# Side-chain replacements in a minibinder against an archaeal ArsR family regulator

The target is an ArsR family transcriptional regulator from Archaea.

Target sequence: MDPQVEELSNILNQLGLPKNVAKTLAYLRYHEDSLAVDIEFNAGLRQPEVSVAIQYLISKDWIKKKNIKKEGKGRPVRIYRLSKPFQEIIKDIEEEKKDSISKMEMLMENLKKFY

Starting binder sequence: HELTPEERERRRQELARVARELIRYAEEQARIFLALYRAVGEETAKAITEEFRRAAETLKEILAEIEAQ

Co-folded model of the target and the binder:
Amino acid sequence: MDPQVEELSNILNQLGLPKNVAKTLAYLRYHEDSLAVDIEFNAGLRQPEVSVAIQYLISKDWIKKKNIKKEGKGRPVRIYRLSKPFQEIIKDIEEEKKDSISKMEMLMENLKKFY
Amino acid sequence: HELTPEERERRRQELARVARELIRYAEEQARIFLALYRAVGEETAKAITEEFRRAAETLKEILAEIEAQ
């Protein structure tokens, strides 16, 4: 796995994303318009792990799917890409952490008042 | 109804334990967001790092007040 993808995946996992989700999102950060098999191979994930990760990321509106048809041939192929700039996805994660900070500070302020 | 001295001490120790856990969490989050900033250069990750550091400092002040009793 590309060292940049591996590094970002580890950071995303430490931020709370499941390992398969972190690997898939990190891969797509660096590889626009990927097939599921590209993610499986390059992120070192089995097909069910990628399927679950894709469902999670779509539900968060962090990635989207697109069907494309190659000229003159075959069934459409499904590709995946980021729904919005990666920086905006990071902001979503940060928003969730900010709520945690505020709640933590409120709890301690309230507990301090009772002793 | 007022707490006995023993009840007050147990409550103080419990609050201190919770405060220490929250400090550890805040400092760990700061480390993770700093790593994110270094990896992808996203400025709001740097801002969040500072917010977690400030939260840790606030909690340390509260812990000091709890333990001063």

Every structure and effect described here comes from a computed prediction of the complex, not from a measurement.

## F33H + L36K + E51F + I62V

F33H + L36K + E51F + I62V is predicted to weaken binding greatly relative to the starting design, which remains the baseline. In the baseline, binder F33 lies against target L15, E94 and K97, and binder L36 against target I11 and I90. On the binder's second helix, E51 forms a salt bridge with target K98, and I62 meets target M108 and K112. The variant cannot be placed reliably, but polar groups at two hydrophobic contacts are a plausible liability.

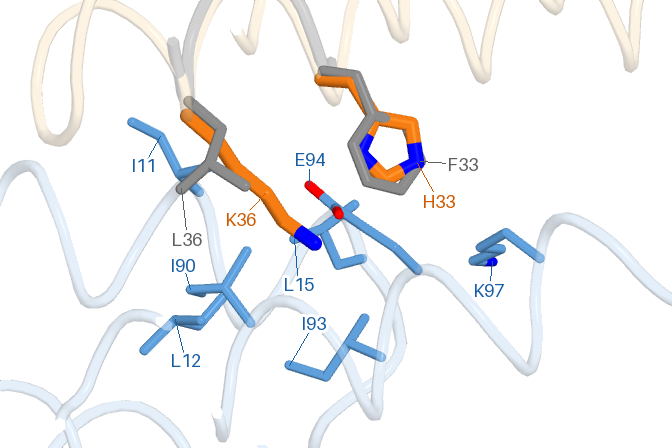
L36K and F33H laid onto the baseline pose near target I11, L15, I90 and E94, with old side chains gray, new ones orange and target residues blue. The close-ups each come from a single predicted structure, whose polar contacts are dashed; only those that persist from model to model count as bonds in the text.

## L15M + V40Y

The variant L15M + V40Y ranks far lower than the baseline. Methionine keeps the leucine's contacts with target L111 and Y115 and adds F114. At the far end of the binder's first helix, tyrosine still meets target L8 and gains hydrogen bonds to the backbone of target Q4 and L8. Binder A35 and L59 lose target I11 and M104, respectively, so the local gains may come at the expense of the wider fit.

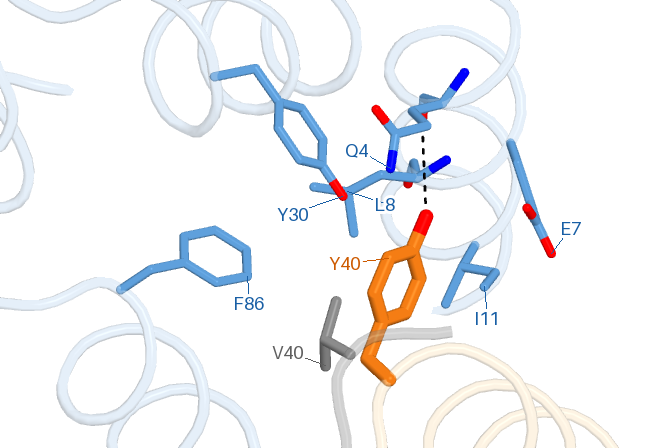
V40Y beside target Q4, L8, I11 and F86.

## A45R + F52Q + A55F + E65Y

With A45R + F52Q + A55F + E65Y, predicted binding is sharply reduced. All four sit on the second helix, where the baseline's A45 backbone hydrogen-bonds to target E94, F52 covers target K97 and I101, A55 touches target E105, and E65 pairs with target K112. No dependable arrangement emerges for the variant. Crowding at the two alanine sites, loss of the aromatic contact and loss of the salt bridge could each contribute.

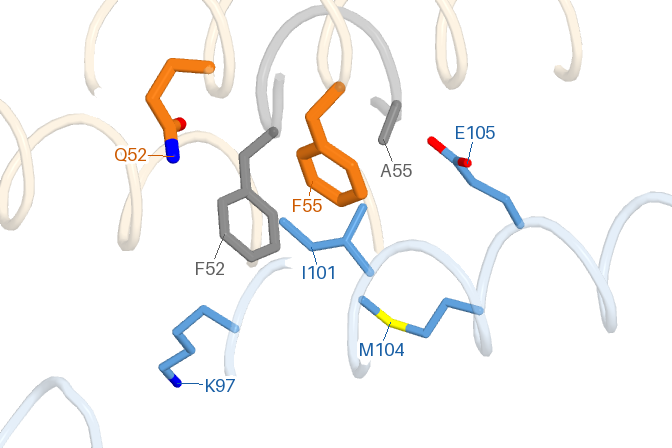
A55F and F52Q with target K97, I101, M104 and E105.

## L22F + L36Y

L22F + L36Y underperforms the baseline in silico. Binder position 22, midway along the first helix, keeps target M104 but gives up M108. Tyrosine at 36 adds target L8 and F86 to the leucine's partners, while binder A35 loses target I11 and binder T44 loses its hydrogen bond to target E94. The larger rings may disturb neighboring contacts.

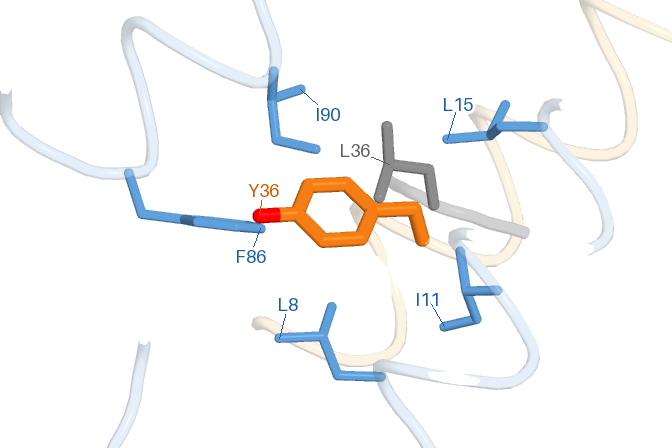
L36Y among target L8, I11, F86 and I90.

## E42A + E51I

E42A + E51I is predicted to strengthen binding and becomes the baseline. Binder E42, in the loop between the helices, rests on target Q87 and I90 with its negative charge close to target E94. Alanine only grazes that surface but presumably relieves the repulsion. Isoleucine at 51 trades the salt bridge to target K98 for faint contact with target I101. Either replacement could account for the gain.

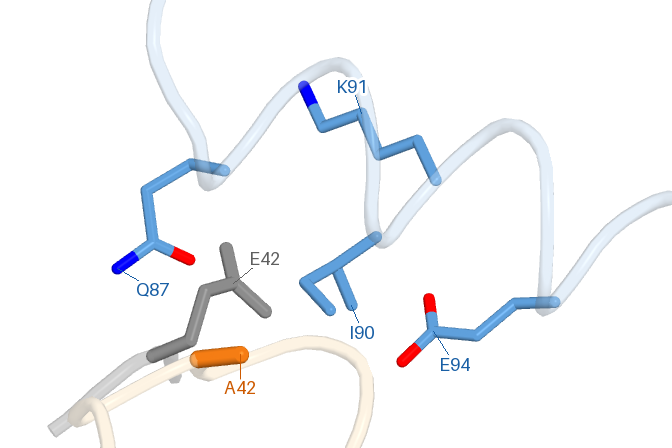
E42A near target Q87, I90, K91 and E94.

## V40S + T44E + I48T + A55M

The variant V40S + T44E + I48T + A55M is expected to be a much weaker binder. Serine loses the valine's close packing with target L8 and F86. Glutamate at 44 replaces a hydrogen bond to target E94 with a nearby like charge. These costs appear to outweigh a new hydrogen bond from binder T48 to target E94 and the broad reach of binder M55 across target I101, M104, E105 and M108.

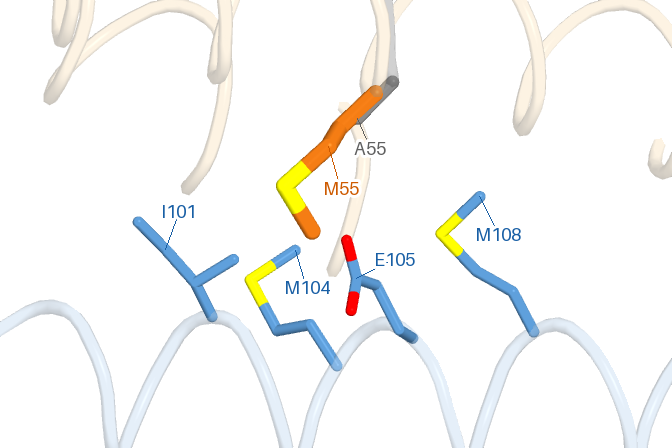
A55M facing target I101, M104, E105 and M108.

## R11Q + L15D + V18L + E21N

The variant R11Q + L15D + V18L + E21N ranks higher, and all four first-helix replacements carry forward. Binder positions 11 and 15 both let go of target F114, but D15 keeps target L111 and hydrogen-bonds to target Y115, whose hydroxyl is a natural partner for a carboxylate. Binder position 18 switches from target L111 to L107, and position 21 has no consistent partner before or after. Binder Y25, Q29 and Y37 also gain hydrogen bonds, so the benefit may be spread along the helix.

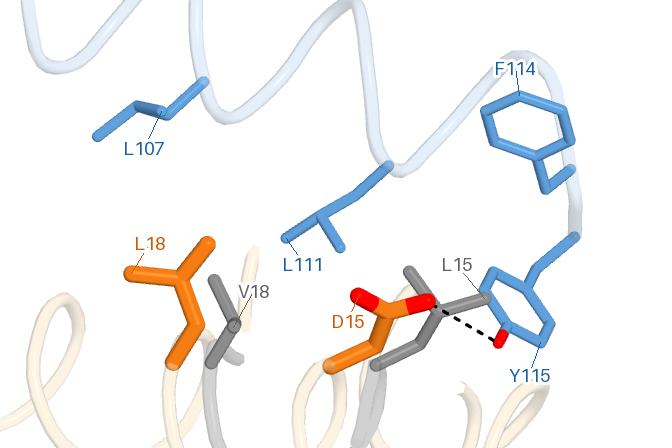
L15D and V18L beside target L107, L111, F114 and Y115.

## R12N + L59Y + I62P

Predicted binding is greatly reduced by R12N + L59Y + I62P. Asparagine turns a marginal contact with target Y115 into a hydrogen bond, and tyrosine at 59 reaches target M104 as well as M108. Proline keeps target K112 but exchanges target L111 for M108. Because proline cannot donate a backbone hydrogen bond, strain in the second helix is a reasonable suspect, and binder F52 and A55 do both lose target M104.

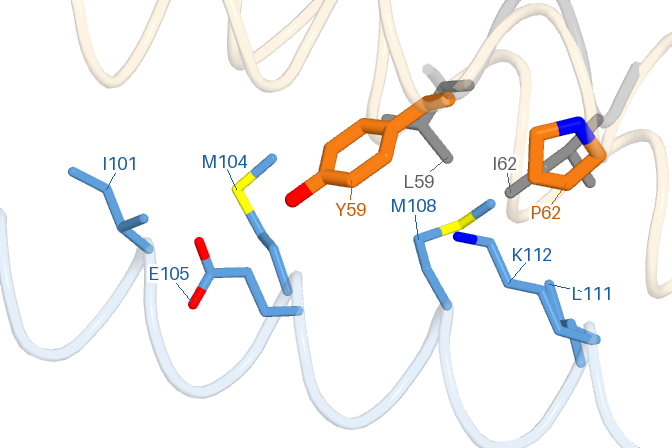
L59Y and I62P with target M104, M108, L111 and K112.

## L36F + I51V

L36F + I51V leaves predicted binding essentially unchanged, and the baseline stands. Phenylalanine retains target I11 and I90 and adds L8, L12 and L15. Valine only brushes target I101, which the isoleucine contacts in the current baseline, and binder I48 loses target K97 and I101. Gains and losses may cancel, or neither may matter much.

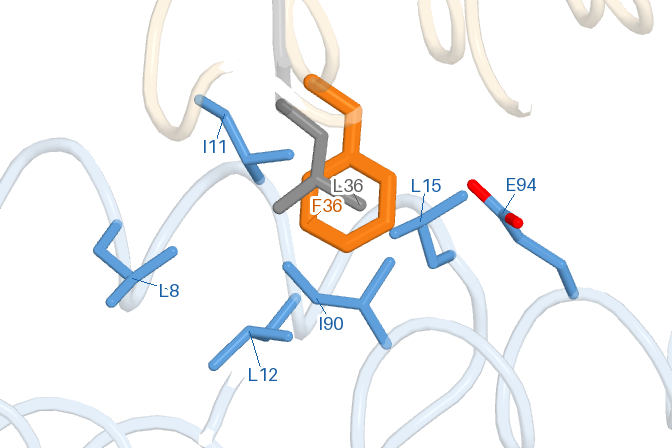
L36F among target L8, I11, L12, L15 and I90.

## D15V + L36Y

D15V + L36Y underperforms by a wide margin in silico. Valine cannot make the aspartate's hydrogen bond to target Y115, and tyrosine brings a hydroxyl to the leucine's nonpolar site by target I11 and I90. Either could be costly, but the modelled complex is too uncertain to show new contacts.

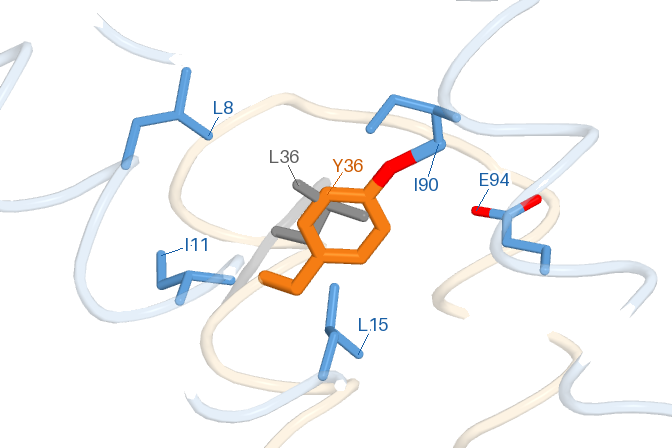
L36Y with target L8, I11, L15 and I90.

## A19S + I32V

A19S + I32V is predicted to weaken binding severely. On the baseline's first helix, A19 just reaches target L111, while I32 sits against target Q14 and L15. The variant finds no well-defined position on the target. Valine may be too short for that contact, and both new residues favor helices less than those they replace.

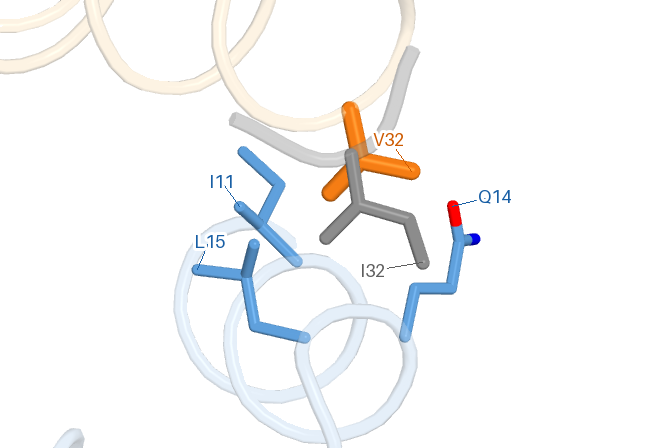
I32V beside target I11, Q14 and L15.

## R12Y + A39F

The variant R12Y + A39F ranks lower than the baseline. Two glancing contacts on the first helix become substantial: tyrosine lies against target Y115, and phenylalanine against target E7, L8, I11 and Y30. However, the binder shifts, with its D15 leaving target L111 and its L18 and L22 leaving target L107. Bulk toward both ends of the helix may force a poorer seating.

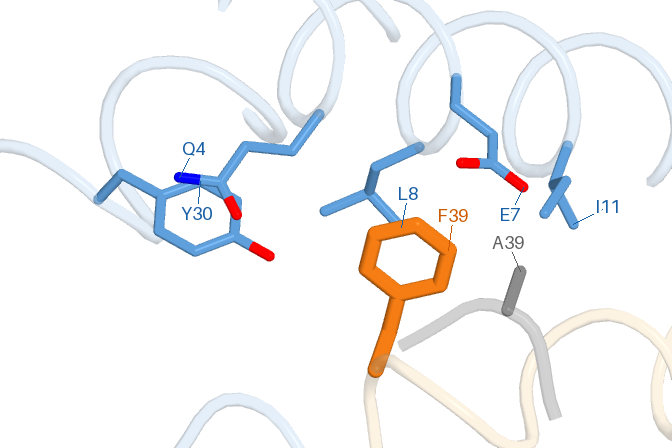
A39F near target E7, L8, I11 and Y30, with the old binder laid onto the new pose.

## L18F + Y25F + A26S + I48L

A far weaker binder is expected from L18F + Y25F + A26S + I48L. Binder position 18 keeps target L107, and position 26 stays at the fringe of target M104. Phenylalanine at 25 retains target M104 but loses the hydrogen bond to target S100. Leucine at 48 keeps target E94 but not K97 or I101. Hydrogen bonds from binder Q29 and Y37 also disappear, though these losses do not single out a responsible replacement.

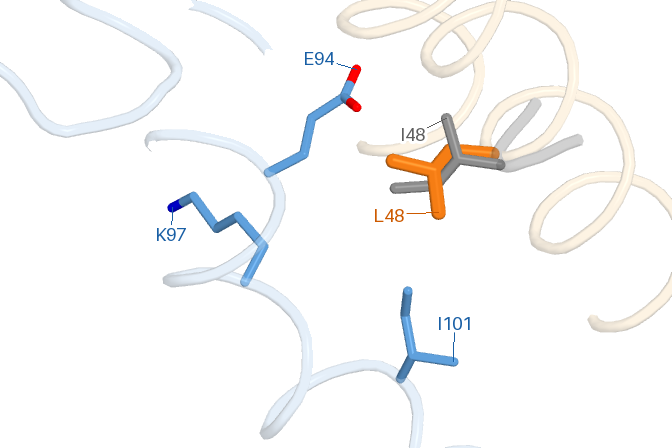
I48L near target E94, K97 and I101.

## A35Q + I62N

For A35Q + I62N, predicted binding is heavily reduced. Glutamine touches target I11 as the alanine does. Asparagine gives up the isoleucine's packing with target L111 and K112, only skimming M108 and K112, and binder A55 loses target M108. This suggests a need for a sizable hydrophobic side chain at 62, although A35Q may share the blame.

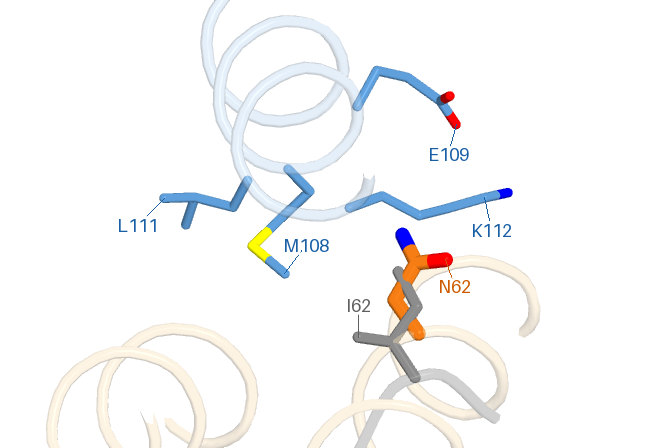
I62N facing target M108, L111 and K112.

## I48L + E65R

I48L + E65R outperforms the baseline in silico and takes its place. Leucine again retains only target E94, while arginine, late in the second helix, settles against target Y115, which the glutamate scarcely reaches. Binder T44 and the A45 backbone regain hydrogen bonds to target E94 as binder Y37 loses its own. Arginine's flat charged group suits an aromatic neighbor and may supply the gain. The result also suggests that I48L alone does not explain its earlier variant's drop.

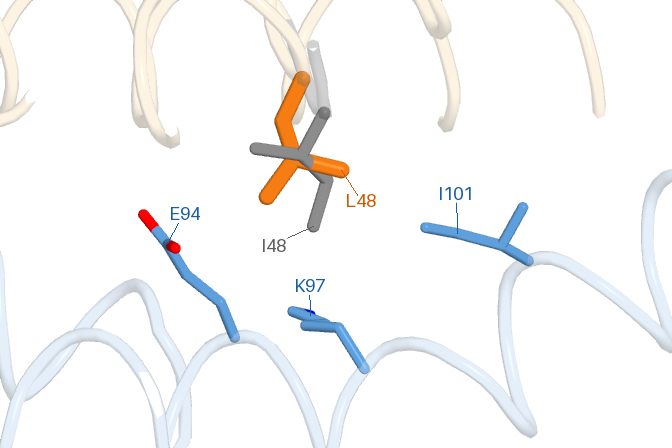
I48L alongside target E94, K97 and I101.

## Y25F + Q29N + I51K

Predicted binding is improved with Y25F + Q29N + I51K, which becomes the baseline. Binder F25 keeps target M104, but positions 25 and 29 lose their hydrogen bonds to target S100 and K97, respectively. Binder I51 has no regular partner by this stage, whereas lysine forms a salt bridge with target E105. That pairing, with renewed contact between binder L22 and target M104, plausibly outweighs the lost bonds.

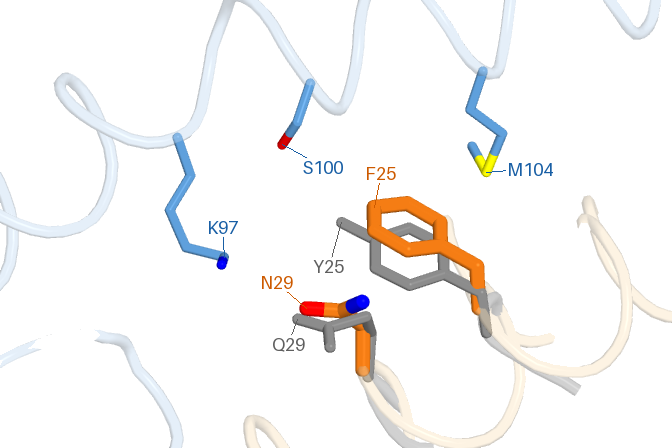
Y25F and Q29N near target K97, S100 and M104.

## R12K + R65P + Q69L

The variant R12K + R65P + Q69L ranks far lower. All three baseline residues adjoin target Y115, R12 loosely and R65 and the terminal Q69 closely. The variant's placement is unresolved, but proline removes the arginine side chain and probably disrupts the end of the second helix.

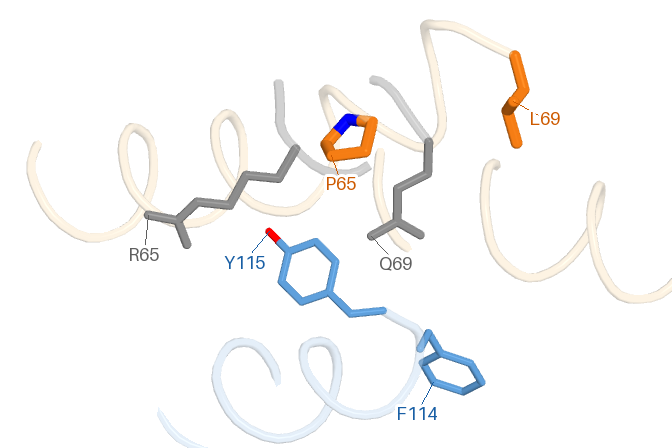
R65P and Q69L beside target F114 and Y115.

## R11Q + L15D + V18L + E21N + Y25F + Q29N + E42A + I48L + E51K + E65R

The best design overall carries these ten replacements. It ranks far higher than the starting design, and its interface is predicted with confidence.

Final binder sequence: HELTPEERERQRQEDARLARNLIRFAEENARIFLALYRAVGAETAKALTEKFRRAAETLKEILARIEAQ

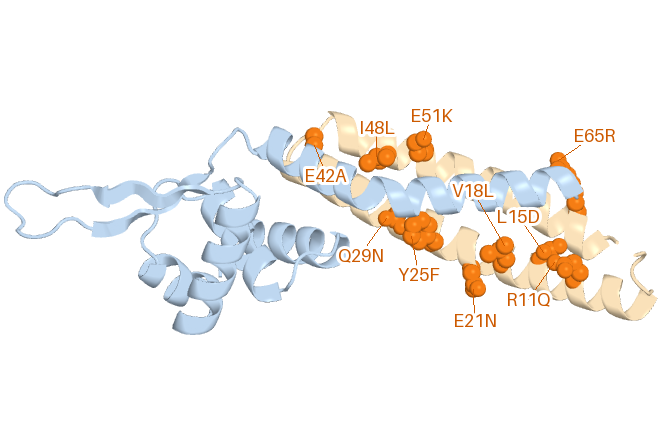
The whole final complex, with the target pale blue, the binder pale orange and side chains that differ from the start as orange spheres.

## What the predictions favor against this target

The predictions favor hydrophobic coverage of two target surfaces. Binder I32, F33, A35, L36 and V40 cover the patch formed by target L8, I11, L15, F86 and I90. Binder L18, L22, F25, F52, A55, L59 and I62 follow the helical stripe of target I101, M104, L107, M108 and L111.

Around these surfaces, the favored polar groups complement their neighbors. Target Y115 receives a hydrogen bond from binder D15 and packing from binder R65, I66 and Q69. Target E94 is met by binder T44 and the A45 backbone, with an uncharged residue at 42, and target E105 pairs with a lysine at 51.

Because the replacements come in groups, the cautions about individual positions are inferences. The predictions argue against acidic side chains near target E94, proline in the second helix, and smaller or more polar residues at binder positions 32, 33, 40, 52 and 62. Position 36 appears to accept leucine or phenylalanine, whereas variants with lysine or tyrosine there rank lower. Variants with extra bulk at 39, 40 or 55 also rank lower, even when the new side chain touches more of the target.